User: What is the target, and where does the binder sit?

Advisor: It is a DUF1311 domain-containing protein from Silanimonas sp., possibly just one domain of it. The binder, a nanobody, sits on a mostly helical surface.

User: Here are the sequences, numbered sequentially rather than by an antibody scheme.

Target: MVRILVPLLLCAAFAPGSTSASDRQFTSCMHRAGGITLEMLNCIGQAQERAEARLATTLSKAIGSLSPSRHDSLGDAQRAWLAYRRAHCGFLADPEGGTSASLVSADCWLSLTQERVAFLDTLVDHSTVLLR

Starting nanobody: QVQLVESGGGLVQAGGSLRLSCAASGRTSNIRYMGWFRQAPGKERDIVAAIFRGPPVTYYADSVKGRFTISRDNAKNTVYLQMNSLKPEDTAVYYCNAGVRPSGSDEQYDSWGQGTQVTVSS

This is the structural model for those sequences.
Amino acid sequence: MVRILVPLLLCAAFAPGSTSASDRQFTSCMHRAGGITLEMLNCIGQAQERAEARLATTLSKAIGSLSPSRHDSLGDAQRAWLAYRRAHCGFLADPEGGTSASLVSADCWLSLTQERVAFLDTLVDHSTVLLR
Amino acid sequence: QVQLVESGGGLVQAGGSLRLSCAASGRTSNIRYMGWFRQAPGKERDIVAAIFRGPPVTYYADSVKGRFTISRDNAKNTVYLQMNSLKPEDTAVYYCNAGVRPSGSDEQYDSWGQGTQVTVSS
């Protein structure tokens, strides 16, 4: 509840995060979960699905914004990042860490995915490329 | 439209093992998580274990952690519960559960199996 809010406000102030319908859906879902681990994991899962869809779309747009000579390098970076996400968040799923370990791992997956989307979006360019 | 079929329950002595299976059919791509609940006589149905599609995490009730293992065979759309070091207090009807979100829907509902009896004698 309160402890996460304080760090999130500080992170939001310095990170170009999304304050979107997806963020509102996630926050509302977590509120309804009322601290019940299984319900919170379900909320994170739904948010992860939305983030994966954004990841796929943003990656496609980034590729379309880059010359073909850059495509292999971006693909390599993406594959490495996918492997990193799996390993890092898997490490946080400490089997001896009780019910909170699963939440920490699931949150890691969501946070890293959202951060990756934000990075890939910088490659799409902020101009009206589709309108030129 | 997800159907769940359980198998593997039975009678076993304390300290023994059982493996429950739950095969999912129908629109299985709509399944977001699968899990096991149990209900002992006179008690409420309680979560035992769950496995999520994404993020790929597992959850265990404290009472079974270290003794039970949930796993998934993606090719068969089947979830297993390996129950080791069984105790009399594990005696219950075990239910397979799936969280299902139909394509194009914002709502998620639970689908349930018929239940399978596990009896652990001392």

Advisor: All structures and outcomes here are computed predictions, untested by experiment. Each round mutates the reference, the best design so far. Mutated residues are the binder's, and the partners they touch are the target's.

User: Would R32L+F52L+G54S+R101Y help or hurt the interaction? R32 in CDR1 and R101 in CDR3 form salt bridges with E49. In CDR2, F52 rests on L38, L41 and N42, and G54 grazes G45 and Q48.

Advisor: Hurt, badly, in the prediction. No reliable pose emerges. Removing both positive partners of E49 is a plausible cause.

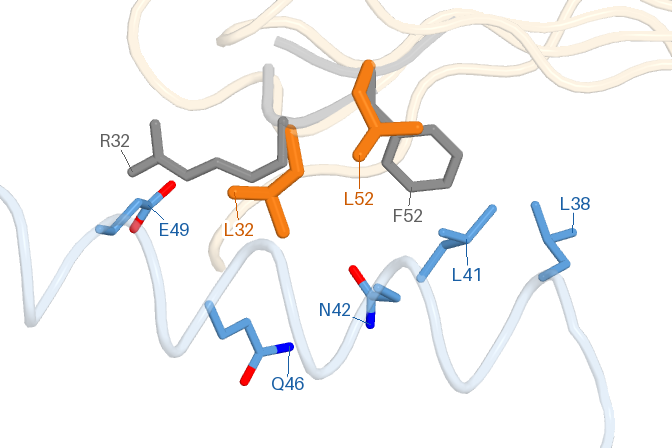
F52L and R32L on the reference pose near target L38, L41 and E49, with old side chains gray, new ones orange and target residues blue. Dashes in these pictures mark polar contacts in a single prediction; the text goes by what most predictions agree on, which may be fewer bonds.

User: If the binder carried R32Y+F52N+G54Y+P55Q, would binding get stronger? P55 lies against I44, Q48, A106 and W109.

Advisor: No, it is predicted to weaken sharply, with no settled placement. Polar amides at 52 and 55 may suit their largely hydrophobic partners poorly.

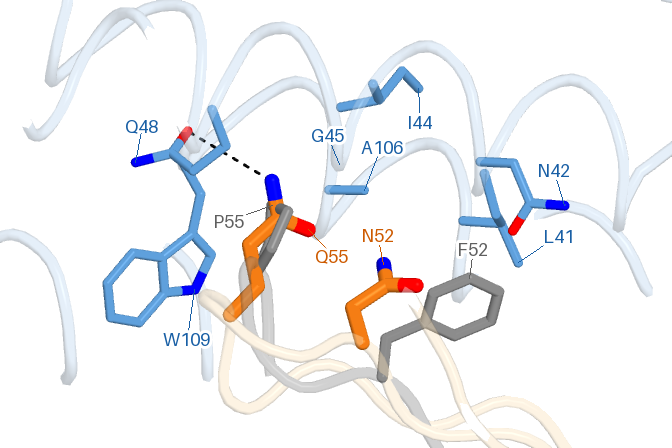
P55Q and F52N near target L41, A106 and W109.

User: True or false: Y33F+F52L+G54D+Y59P would boost affinity. Y33 in CDR1 brushes N42, and Y59 in CDR2 covers T37 and T99.

Advisor: False; predicted affinity goes down. F33 meets L38 and N42, L52 keeps only L41, and P59 touches L41 and T99. D54 approaches the target's E52, probably repelling it, and hydrogen bonds to target S102 and N42 disappear.

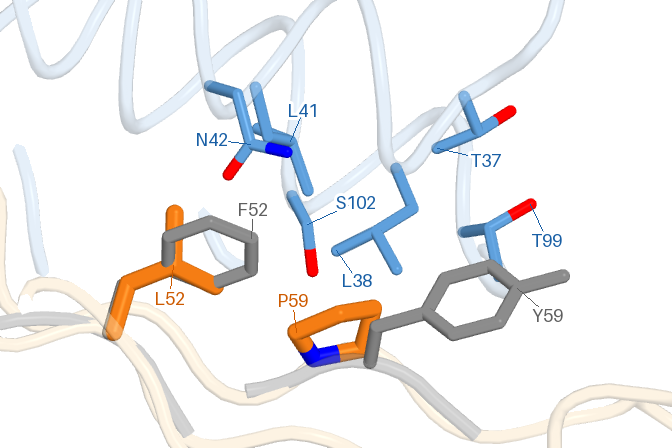
Y59P and F52L near target T37, L41 and T99.

User: Would M34V+Q108E help or hurt? M34 has no steady contact, while Q108 in CDR3 hydrogen-bonds to N42.

Advisor: Neither, really, as modelled, so the reference stays. V34 remains uninvolved and E108 bonds to Q46 instead, apparently an even trade.

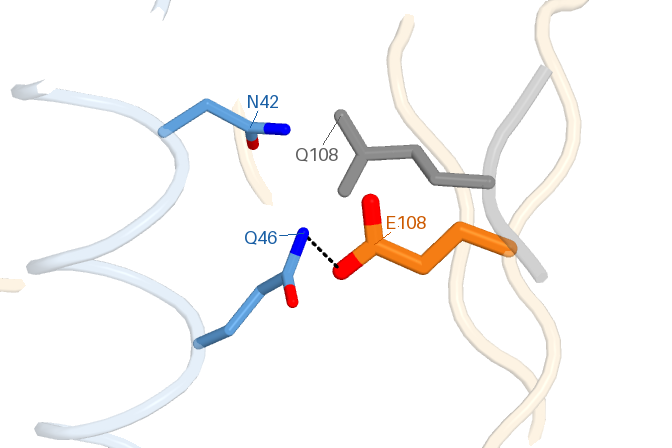
Q108E near target N42 and Q46.

User: Would G54A+P55V+Q108E strengthen binding? G54 and P55 both border Q48, and Q108 reaches N42.

Advisor: No, predicted binding stays about the same. A54 meets Q48 and E49, V55 lies on Q48, A106 and W109, and E108 bonds to Q46. Losing the binder's R101 salt bridge may offset the added packing.

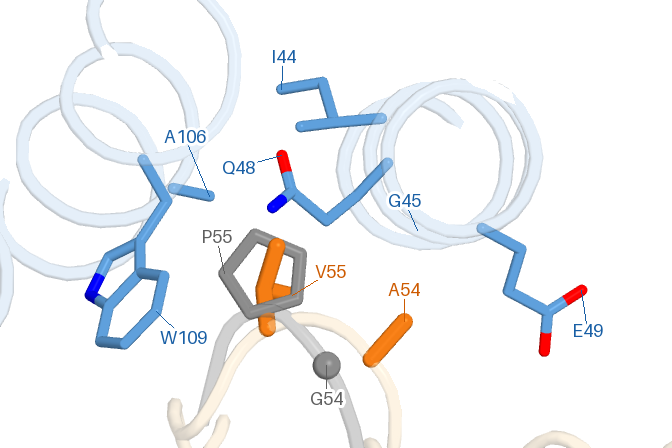
P55V and G54A near target Q48, E49 and W109.

User: True or false: F52Y+P56F+V57T would raise affinity. F52 covers L38 and L41, P56 leans on W109, and V57 on the target's S105 and A106.

Advisor: False; computed affinity falls steeply, and the pose is uncertain. Replacing proline's constrained backbone while adding bulk and hydroxyls may disturb CDR2.

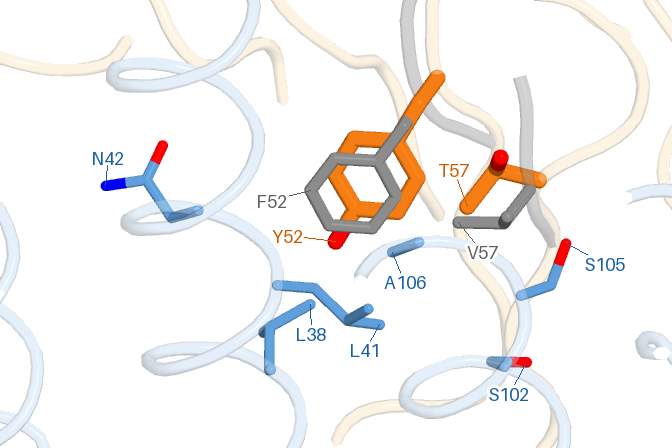
F52Y and V57T on the reference pose near target L41, S105 and A106.

User: Would R32S+P56K+Y59N help or hurt? The old residues engage E49, W109, and T37 with T99, respectively.

Advisor: It is expected to hurt greatly, leaving no dependable pose. A salt bridge and two packing rings go together, so blame cannot be divided.

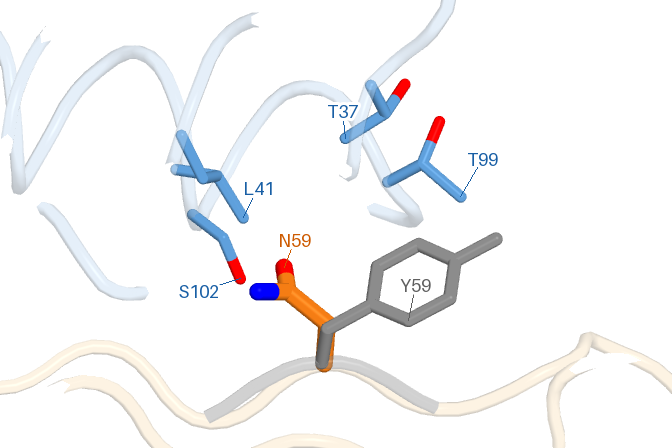
Y59N on the reference pose near target T37 and T99.

User: Would binding get stronger with G54A+P55I+Q108E? Here isoleucine replaces the proline beside A106 and W109.

Advisor: No, modelled binding hardly moves. A54 and I55 both touch G45 and Q48, I55 retains A106 and W109, and E108 bonds to N42 and Q46. Position 55 seems to accept either branched side chain.

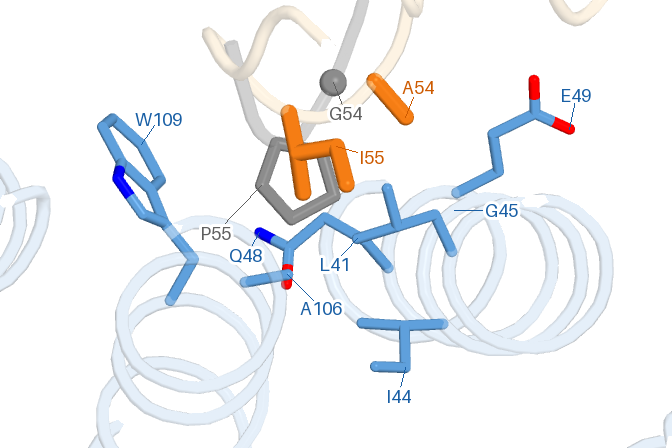
P55I and G54A near target G45, Q48 and W109.

User: True or false: F52L+Q108E would boost affinity. F52 spans L38, L41 and N42, and Q108 bonds to N42.

Advisor: True, predicted affinity goes up, making this the reference. L52 touches only L41, while the binder's Y33 settles onto L38 and N42. E108 bonds to N42 and Q46, despite the like-charged target E39 nearby. The smaller leucine may let its neighbors seat better. Earlier sets with Q108E were level, which points toward F52L, but it is not isolated and also appeared in two losing sets.

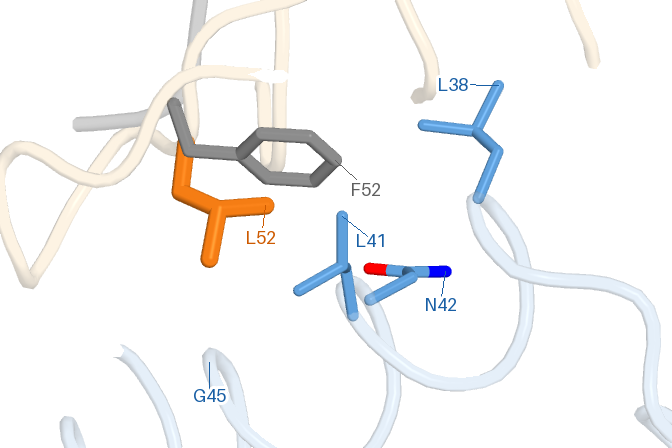
F52L near target L38, L41 and N42.

User: Would P55K+Y59T+R101D help or hurt? P55 now contacts G45, Q48 and W109, Y59 contacts T37, L41 and T99, and R101 bonds to Q46.

Advisor: Hurt, severely, by prediction, with no trustworthy pose. Lysine may dislike the hydrophobic patch, threonine covers less surface, and aspartate could repel E49.

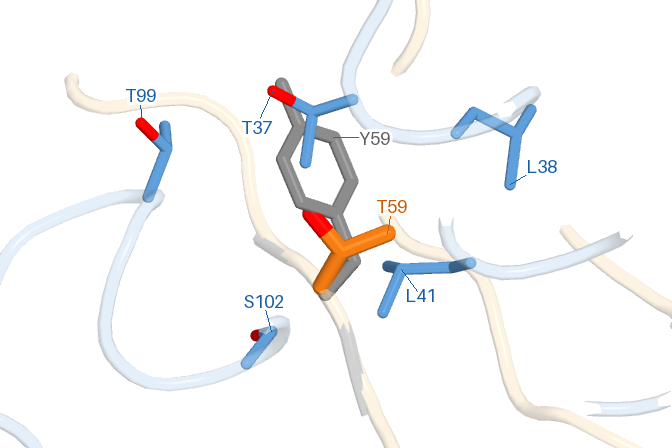
Y59T on the reference pose near target T37, L41 and T99.

User: If the binder carried Y33S+G54Y, would it bind more tightly? Y33 rests on L38 and N42, and G54 skims E49.

Advisor: No, it is expected to weaken greatly. Y54 reaches Q48 and W109 and hydrogen-bonds to the target's E52 and R85, but S33 only grazes N42, and E108 loses its bond there. Uncovering L38 may cost more than the new contacts return.

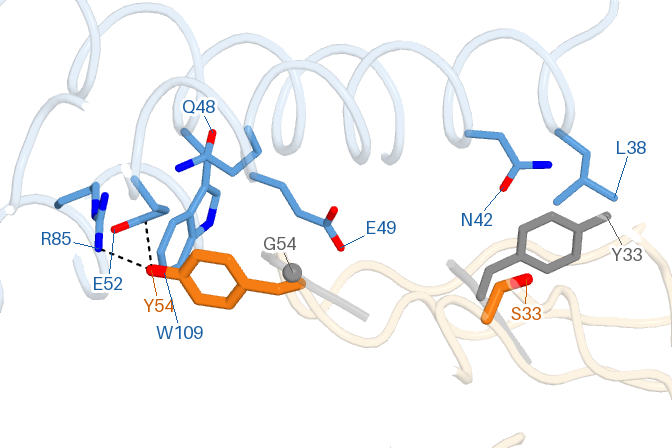
G54Y and Y33S near target L38, N42, E52 and R85.

User: True or false: P55V+G99V+S105T would raise affinity. P55 touches G45, Q48 and W109, while the binder's G99 and S105 in CDR3 lack steady contacts.

Advisor: True, computed affinity rises, and all three carry forward. V55 adds A106, and the binder's I47, A50 and L52 close onto L38. V99 and T105 still make no steady contact. Valine may fill the patch better, though an earlier set containing P55V was level, so CDR3 shape could matter too.

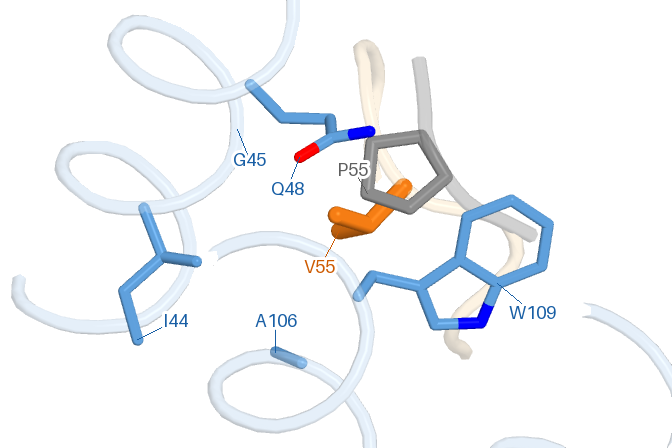
P55V near target Q48, A106 and W109.

User: Would P56V+T58V help or hurt? P56 sits on W109, and the backbone of T58 in CDR2 hydrogen-bonds to target S102.

Advisor: Hurt, heavily, in the model, and no clear pose remains. Valine could make the same backbone bond, so a changed loop shape is the likelier explanation.

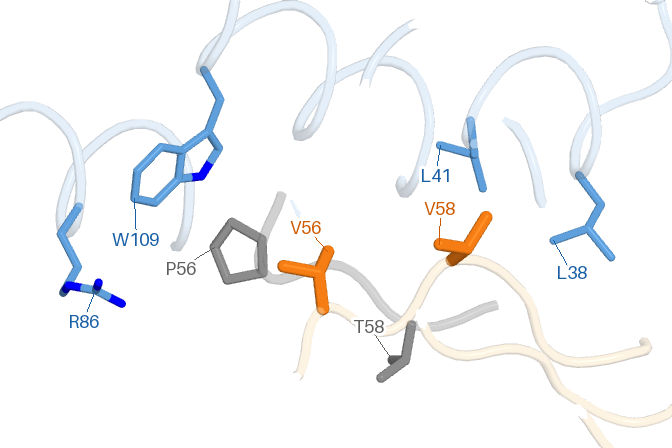
P56V and T58V on the reference pose near target L41 and W109.

User: Would M34V+G54A+P102R+S103P strengthen binding? G54 lightly touches G45, Q48 and E49. The binder's M34, P102 and S103 have no steady partners.

Advisor: Yes, it is predicted to get stronger, and this becomes the reference. A54 nestles against G45 and Q48, and the binder's D106 gains a hydrogen bond to Q25. The other three new residues have no steady partners either. The methyl may fill a small gap, but earlier sets with G54A were level, and R102 and P103 could be reshaping CDR3.

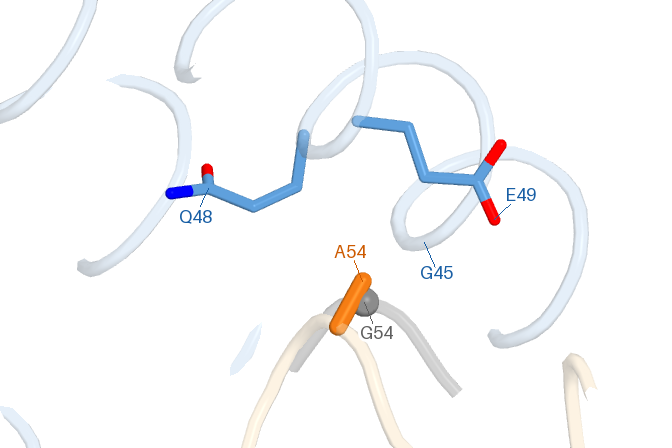
G54A near target G45, Q48 and E49.

User: True or false: L52Y+V57Y would boost affinity. L52 touches L41, and V57 the target's S105 and A106.

Advisor: False; predicted affinity drops sharply. Y52 adds N42, but Y57 keeps only A106, and the binder's A50 and A54 lose their packing. The larger rings probably push CDR2 out of place.

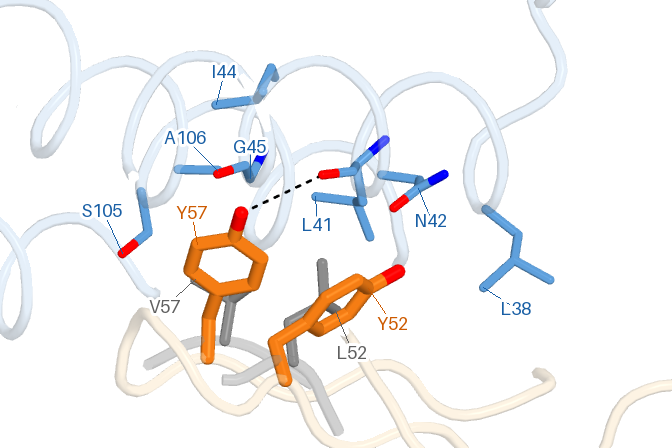
V57Y and L52Y near target L41, N42 and A106.

User: Would R32H+A54N help or hurt? R32 lies along Q46 and forms a salt bridge with E49, and A54 meets G45 and Q48.

Advisor: Hurt, considerably, as predicted. Histidine, usually neutral, keeps Q46 but only hydrogen-bonds to E49, and N54 merely brushes E49. Lost charge pairing and lost packing probably both contribute.

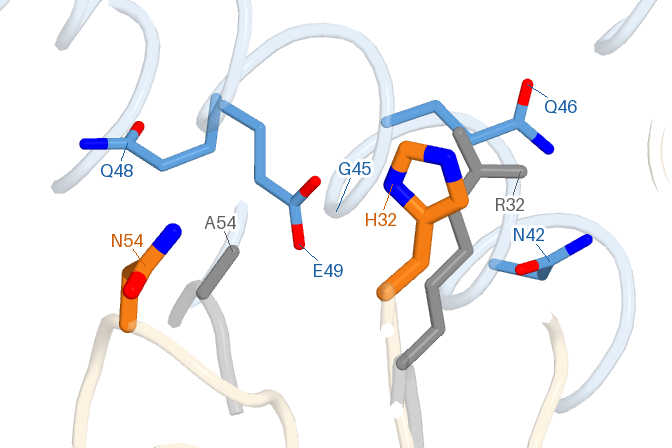
R32H and A54N near target G45, Q48 and E49.

User: Which design is best overall?

Advisor: The one carrying M34V+F52L+G54A+P55V+G99V+P102R+S103P+S105T+Q108E. It is predicted to bind far better than the start, with a confidently modelled interface.

Final nanobody: QVQLVESGGGLVQAGGSLRLSCAASGRTSNIRYVGWFRQAPGKERDIVAAILRAVPVTYYADSVKGRFTISRDNAKNTVYLQMNSLKPEDTAVYYCNAVVRRPGTDEEYDSWGQGTQVTVSS

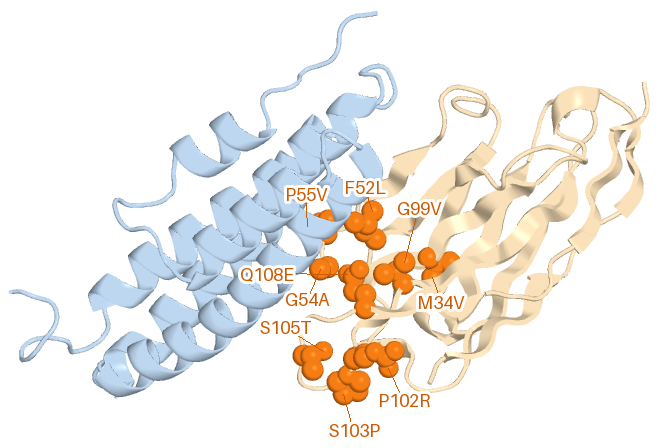
The final complex, with the target pale blue, the binder pale orange and side chains that differ from the start as orange spheres.

User: What does this target want from a binder?

Advisor: The predictions favor compact, nonpolar side chains in the binder's CDR2: leucine at 52 on target L41, alanine at 54 against G45 and Q48, and valine at 55, proline at 56 and valine at 57 over the target's A106 and W109 patch. Binder Y33, I47 and A50 cover target L38, Y59 rests on T37, and the T58 backbone bonds to target S102.

Around that core, they favor arginines at binder 32 and 53 for target E49, and hydrogen-bond acceptors at binder 106 and 108 for Q25, N42 and Q46.

They disfavor sets that remove the binder's R32, P56 or Y59, shrink its Y33, put tyrosine at 52, exceed alanine's size at 54, or make 55 polar. Since mutations always came in groups, each single-position preference is an inference.